Shaping a nanobody against a DUF6148 family protein

The surface covered by this nanobody was a mostly helical face of a DUF6148 family protein from Bacillales, where charged side chains surrounded a methionine and aromatic rings, with a loop and strands along one edge. All structures and effects described here came from computational prediction, and none was confirmed by experiment.

Target sequence: MSNIKNELVDAQEMLKLWRDAEKNLASGRVKSYAVGSRNLTYLDLKEITERITYWENKVKKLKILASGRQIRRAKRFIPRDL

Starting nanobody: QVQLQESGGGLVQAGGSLRLSCTASGRTSIIEATGWFRQAPGKEREFVATVDSSGSSTDYADSVKGRFTISRDNAKNTVYLQMNSLKPEDTAVYYCAADLFPGSRDESRYDYWGQGTQVTVSS

Computed backbone of the complex, before any changes:
Amino acid sequence: MSNIKNELVDAQEMLKLWRDAEKNLASGRVKSYAVGSRNLTYLDLKEITERITYWENKVKKLKILASGRQIRRAKRFIPRDL
Amino acid sequence: QVQLQESGGGLVQAGGSLRLSCTASGRTSIIEATGWFRQAPGKEREFVATVDSSGSSTDYADSVKGRFTISRDNAKNTVYLQMNSLKPEDTAVYYCAADLFPGSRDESRYDYWGQGTQVTVSS
């Protein structure tokens, strides 16, 4: 059975990975940045941005799923502004 | 970190079949797609097939469609490439690759690669 909390942790770590790559390459701090078998450079920044957007959206969806399940099971929690 | 290991390559006569396996280890939960690529001597590496992490979305190169089937067994962290009706033109080193992003035919997008396994199809 898929665990939403584990999926959220994985998604957050992937988002951090690509944000770190963007930060290091865009600032000129490094000439290349390794991810797995790849050596990314400044020329890859468009792809890096696409991956950041993907993971941002996935994290957002997973937070909603995790929050919705928890809120729906809490008996004393009734605020309409949630 | 993800490691990939291919197996199942070998020598087979034209018209025969082989099944390749790609076993993933390490942080396998972050793999979004797994694909197969191949490189024949003197040629550029080319896309063969890809499957998403659920096993439900697949894509194939036109040259292998109808003959090759990609599938996965998530309990074993293994992706299979069943190759039927093999032709001498299928002779190549076959590579397994993992993408931490939705799969693509573009080999440059894949983040982890195996070492490759030789498939030789004799006429």
């Amino acid at each position: 059975m898929s665990n939403i909390k584990n999926e959220l942790v994985d998604a957050q770590e992937m988002l951090k990975l690509w944000r770190d790559a963007e930060k290091n390459l865009a600032s000129g701090r490094v000439k290349s940045y390794a991810v797995g078998s790849r050596n990314l450079t400044y020329l890859d920044l468009k792809e890096i941005t696409e991956r950041i957007t993907y993971w941002e959206n996935k994290v957002k969806k997973l937070k909603i799923l995790a929050s919705g399940r928890q809120i729906r099971r809490a008996k004393r929690f009734i605020p309409r502004d949630l | 970190q993800v490691q990939l290991q291919e197996s199942g390559g070998g020598l087979v006569q034209a018209g025969g079949s082989l099944r390749l396996s790609c076993t993933a280890s390490g942080r396998t939960s972050i793999i979004e797609a797994t694909g197969w690529f191949r490189q024949a001597p003197g040629k550029e590496r080319e896309f063969v097939a890809t499957v998403d992490s659920s096993g439900s979305s697949t894509d194939y190169a036109d040259s292998v469609k109808g003959r090759f089937t990609i599938s996965r067994d998530n309990a074993k962290n293994t992706v299979y490439l069943q190759m039927n009706s093999l032709k001498p033109e299928d002779t190549a080193v076959y590579y397994c690759a993992a993408d931490l992003f939705p799969g693509s035919r573009d080999e440059s997008r894949y983040d982890y690669w195996g070492q490759g396994t030789q498939v030789t199809v004799s006429s």

Residues were numbered sequentially along each chain, not by an antibody scheme. The binder's CDR1 loop reached from target D10 to K58, while its CDR3 loop lay around target R51 and along G36 to R38. Each step mutated the best design so far, called the parent.

The first step combined R109P, Y110R and D111N in CDR3. Binder R109 had formed salt bridges with target E47 and E50, Y110 had grazed R38, and D111 had paired with R38 and R51. This form was predicted to grip the target far less tightly. It could not be placed reliably, perhaps because both sets of charge pairs were gone.

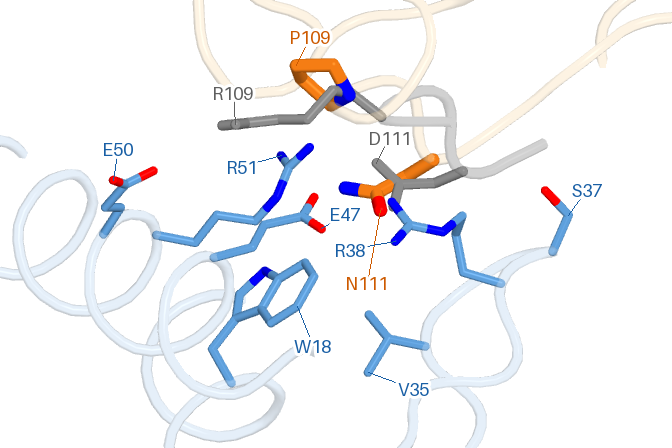
R109P and D111N near target R38, E47, E50 and R51, with old side chains gray, new ones orange and target residues blue. Throughout, dashed lines are the polar contacts of just the one model drawn; the text counts only contacts that most of the models share.

The next step paired S29I with L100F. Binder S29 had hydrogen-bonded to target D10, and L100 had rested against M14. The computed effect on binding was detrimental. No dependable geometry emerged, though a lost hydroxyl or an oversized ring could have been responsible.

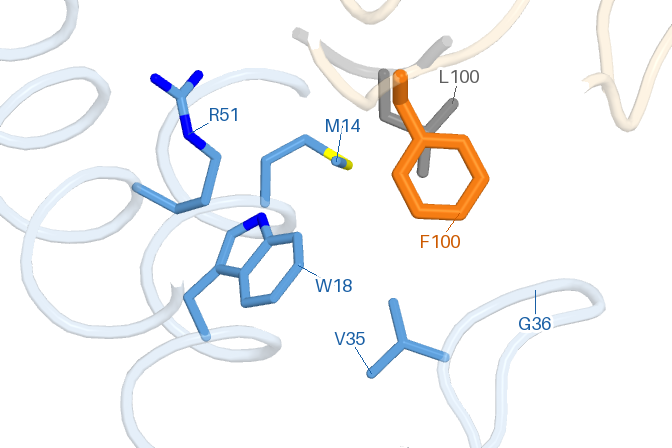
L100F near target M14, W18, V35 and R51.

S29T and Y112R then changed that same serine and the CDR3 tyrosine lying against target G36. With these installed, the nanobody was expected to be an inferior binder. Its placement was uncertain. Threonine kept a hydroxyl, so its added branch or the loss of the flat ring may have mattered.

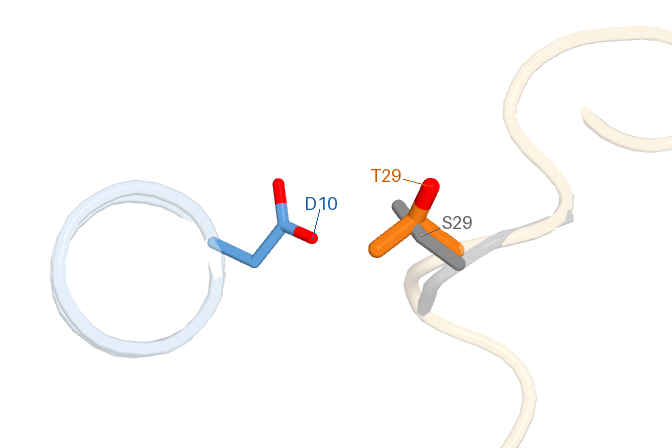
S29T beside target D10, with the variant laid onto the parent's pose.

R27Q, I30L and R109K came together. Binder R27 had formed salt bridges with target D10 and E13, I30 had touched D10 and M14, and R109 had paired with E47 and E50. Predicted recognition of the target was poorer, so the starting design remained the parent. Without a trustworthy structure, the cost of these chemically modest changes went unexplained.

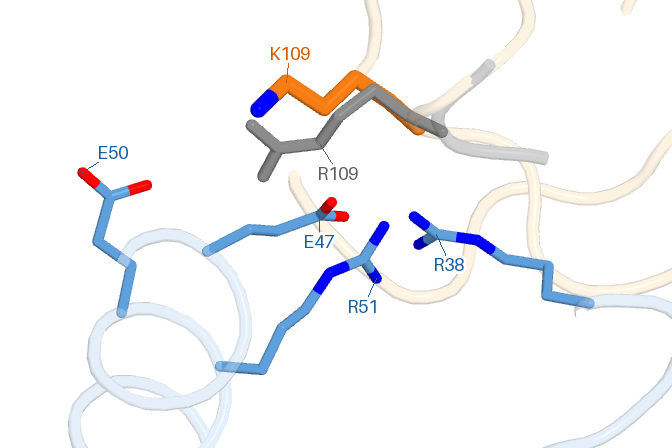
R109K near target R38, E47, E50 and R51.

L100T and F101Y altered CDR3 neighbors, the leucine on target M14 and the phenylalanine across E50, R51 and Y54. When introduced, they improved modelled binding, and the variant became the parent. Binder T100 kept M14 and added a hydrogen bond to target R51 and a backbone hydrogen bond with W55, while Y101 retained the old ring's partners. Elsewhere, binder I30 replaced E32 against W55, and R109 lost its bridge to E50. The new hydrogen bonds plausibly helped, but neither mutation was tested alone.

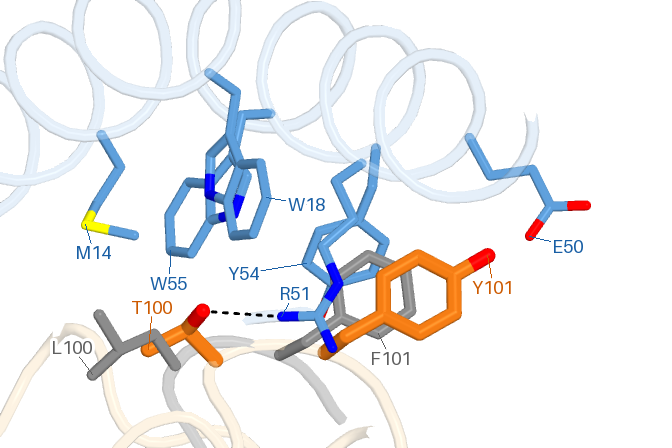
L100T and F101Y among target M14, E50, R51, Y54 and W55.

R27P, D99V and Y112F followed. Binder R27 had paired with target D10 and E13, D99 had paired with R51, and Y112 had covered G36. Predicted affinity was far higher than the parent's, and all three were carried forward. P27 only brushed D10, V99 scarcely reached R51, and F112 stayed on G36, while binder T100 settled against W55 and R109 regained E50. The surrendered salt bridges were apparently dispensable in this combination. The loops may have seated better, although the contacts hardly explained so large a gain.

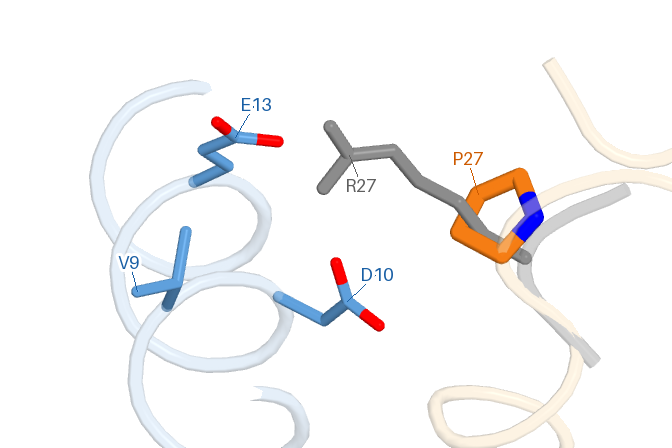
R27P beside target V9, D10 and E13.

The next step made S29I, E32T and R109I. Binder S29 had bonded to target D10, E32 had engaged Y54 and K58, and R109 had bridged E47 and E50. This form was computed to hold the target much less tightly. I29 lay against E7 and D10, but T32 only skimmed Y54, I109 kept just a backbone hydrogen bond with R51, and binder T100 lost its bond to R51. The added packing probably could not repay the missing polar interactions.

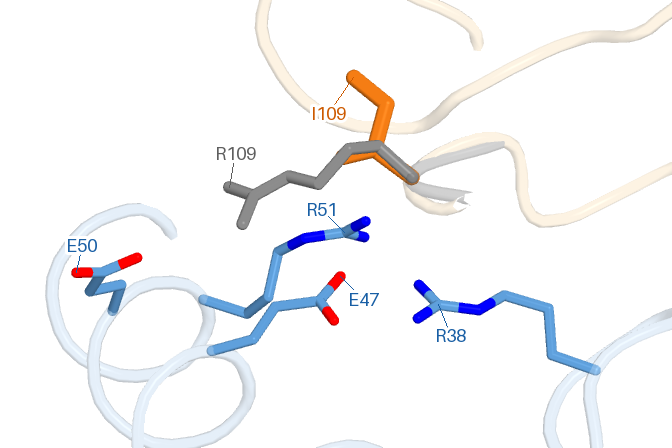
R109I near target R38, E47, E50 and R51.

D111I was tried alone. The binder's aspartate had formed salt bridges with target R38 and R51, and its backbone had bonded to that of S37. The predicted effect was strongly detrimental. The complex had no reliable arrangement, and the likely cause was that two target arginines had lost a shared negative partner.

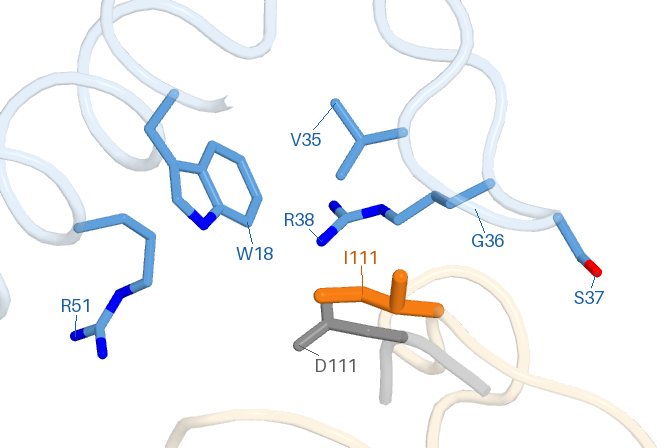
D111I near target S37, R38 and R51.

P27D, Y101N and R109K replaced the proline near target D10, the ring across E50, R51 and Y54, and the arginine at E47 and E50. With these in place, a much inferior binder was expected. Its position on the target was unresolved. An acid beside D10, the missing ring and lysine's more limited hydrogen bonding were all possible causes.

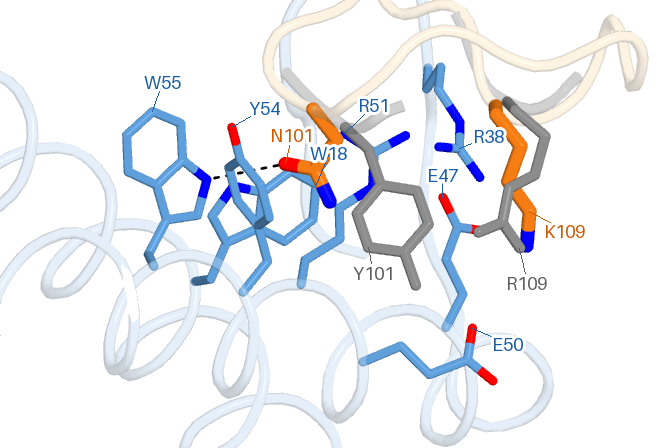
Y101N and R109K near target E47, E50, R51 and Y54.

S29G removed the binder side chain that had hydrogen-bonded to target D10. In this variant, modelled recognition was poorer. Glycine made no lasting contact, suggesting that serine contributed through its hydroxyl or by keeping CDR1 less flexible.

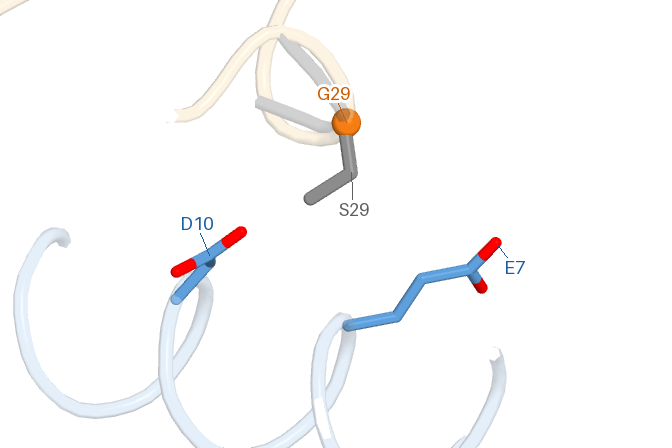
S29G beside target E7 and D10.

P102L changed the CDR3 proline that had rested on target Y54. Introducing it impaired predicted binding. Although larger, leucine hardly met Y54, so the compact proline ring probably fitted the aromatic face better or held the loop in a useful shape.

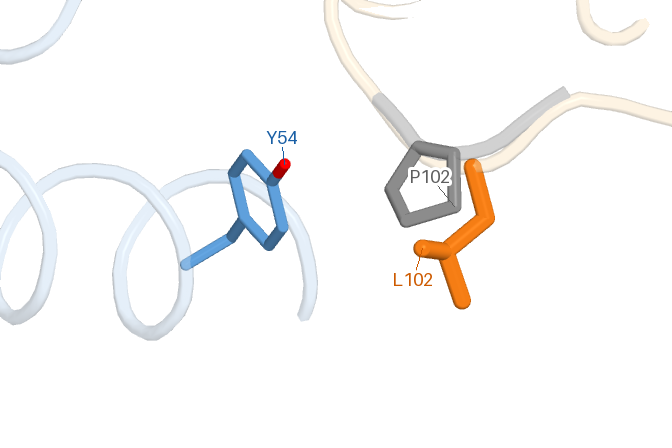
P102L beside target Y54.

I30Y, Y101M and Y110P were then combined. Binder I30 had nestled among target D10, M14 and W55, Y101 had spanned E50, R51 and Y54, and Y110 had lightly touched R38. Computed affinity fell far below the parent's. No credible binding mode appeared, leaving crowding, lost aromatic packing and a proline-distorted backbone as conjectures.

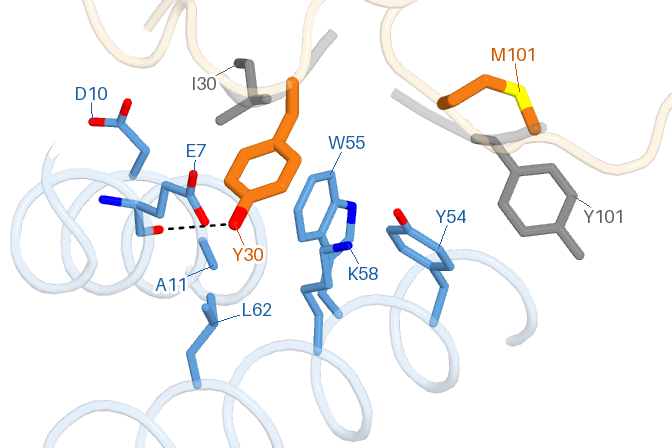
I30Y and Y101M near target D10, Y54, W55 and K58.

R109D reversed the charge of the binder residue paired with target E47 and E50. The R109D form was predicted to grip far more weakly. Its contacts could not be established, but an aspartate facing two glutamates would presumably have turned attraction into repulsion. Unlike the earlier mutations here, this one isolated the position.

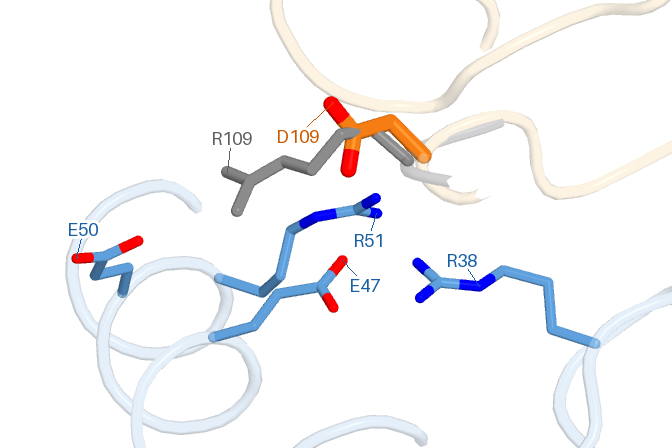
R109D near target R38, E47, E50 and R51.

I30T changed the CDR1 isoleucine lying against target D10, M14 and W55. Its computed effect on binding was favorable, and it joined the parent. Threonine touched the same residues, so its contacts gave no clear reason. A smaller, partly polar branched side chain may have suited this border between an acid and a hydrophobic patch.

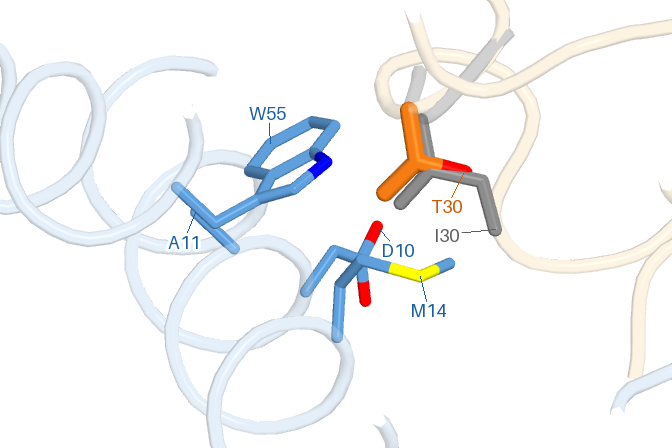
I30T among target D10, A11, M14 and W55.

P27A, S29N and Y101E came next. In this parent, binder P27 had leaned on target D10, S29 on E7, and Y101 on E50, R51 and Y54. With the three installed, the nanobody was expected to bind far worse. It found no well-defined placement. Exchanging a ring for an acid beside E50 was a plausible cause, though the CDR1 mutations could have contributed.

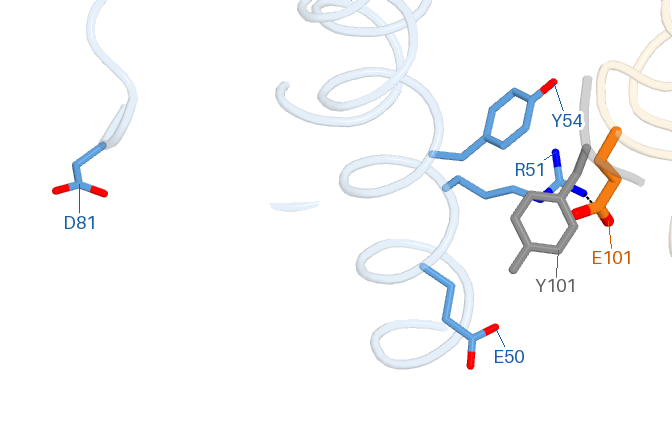
Y101E near target E50, R51 and Y54.

T100Y replaced the binder threonine that had touched target M14 and W55 and hydrogen-bonded to R51. Predicted recognition was much poorer. Tyrosine kept M14 and the backbone bond with W55, and reached W18 and V35, but gave up the R51 bond and the W55 packing. Binder P27, S29 and framework W113 also lost their packing against D10, E7 and S37, respectively. The bulky ring probably won local contacts at the expense of the wider fit.

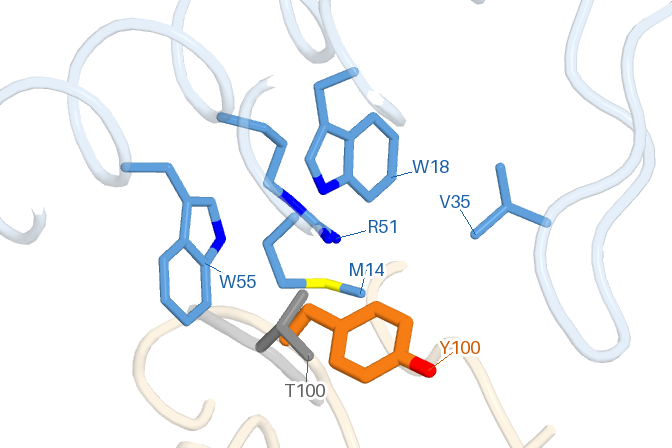
T100Y among target M14, W18, V35, R51 and W55.

The best design overall carried R27P, I30T, D99V, L100T, F101Y and Y112F, and was predicted to bind far better than the starting nanobody, with a confidently modelled interface.

Final sequence: QVQLQESGGGLVQAGGSLRLSCTASGPTSTIEATGWFRQAPGKEREFVATVDSSGSSTDYADSVKGRFTISRDNAKNTVYLQMNSLKPEDTAVYYCAAVTYPGSRDESRYDFWGQGTQVTVSS

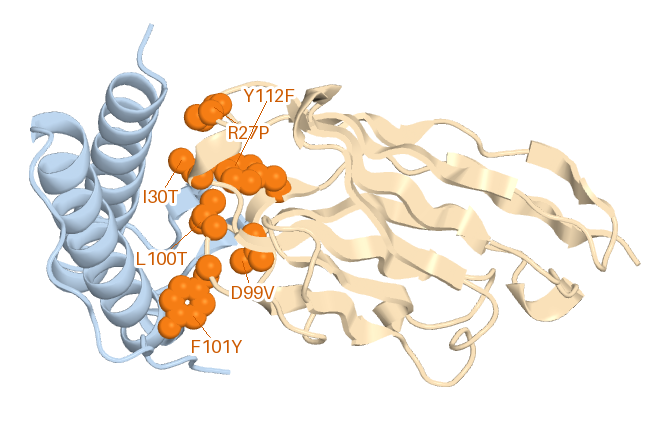
The final complex, with the target pale blue, the binder pale orange and side chains that differ from the start as orange spheres.

For this target, the predictions favored complementary charges in CDR3, with binder R109 facing target E47 and E50 and binder D111 facing R38 and R51. They also favored compact side chains at the hydrophobic patch, namely threonines at binder 30 and 100 against M14 and W55, and proline at 102 against Y54, along with serine at 29 near E7 and D10. On the weaker evidence of combined mutations, they preferred aromatic rings at binder 101 and 112, glutamate at 32 beside target K58, and uncharged proline and valine at 27 and 99. The changes to avoid, by these predictions, were an acid at binder 109, a hydrophobic replacement for the acid at 111, a large ring at 100, glycine at 29 and leucine at 102.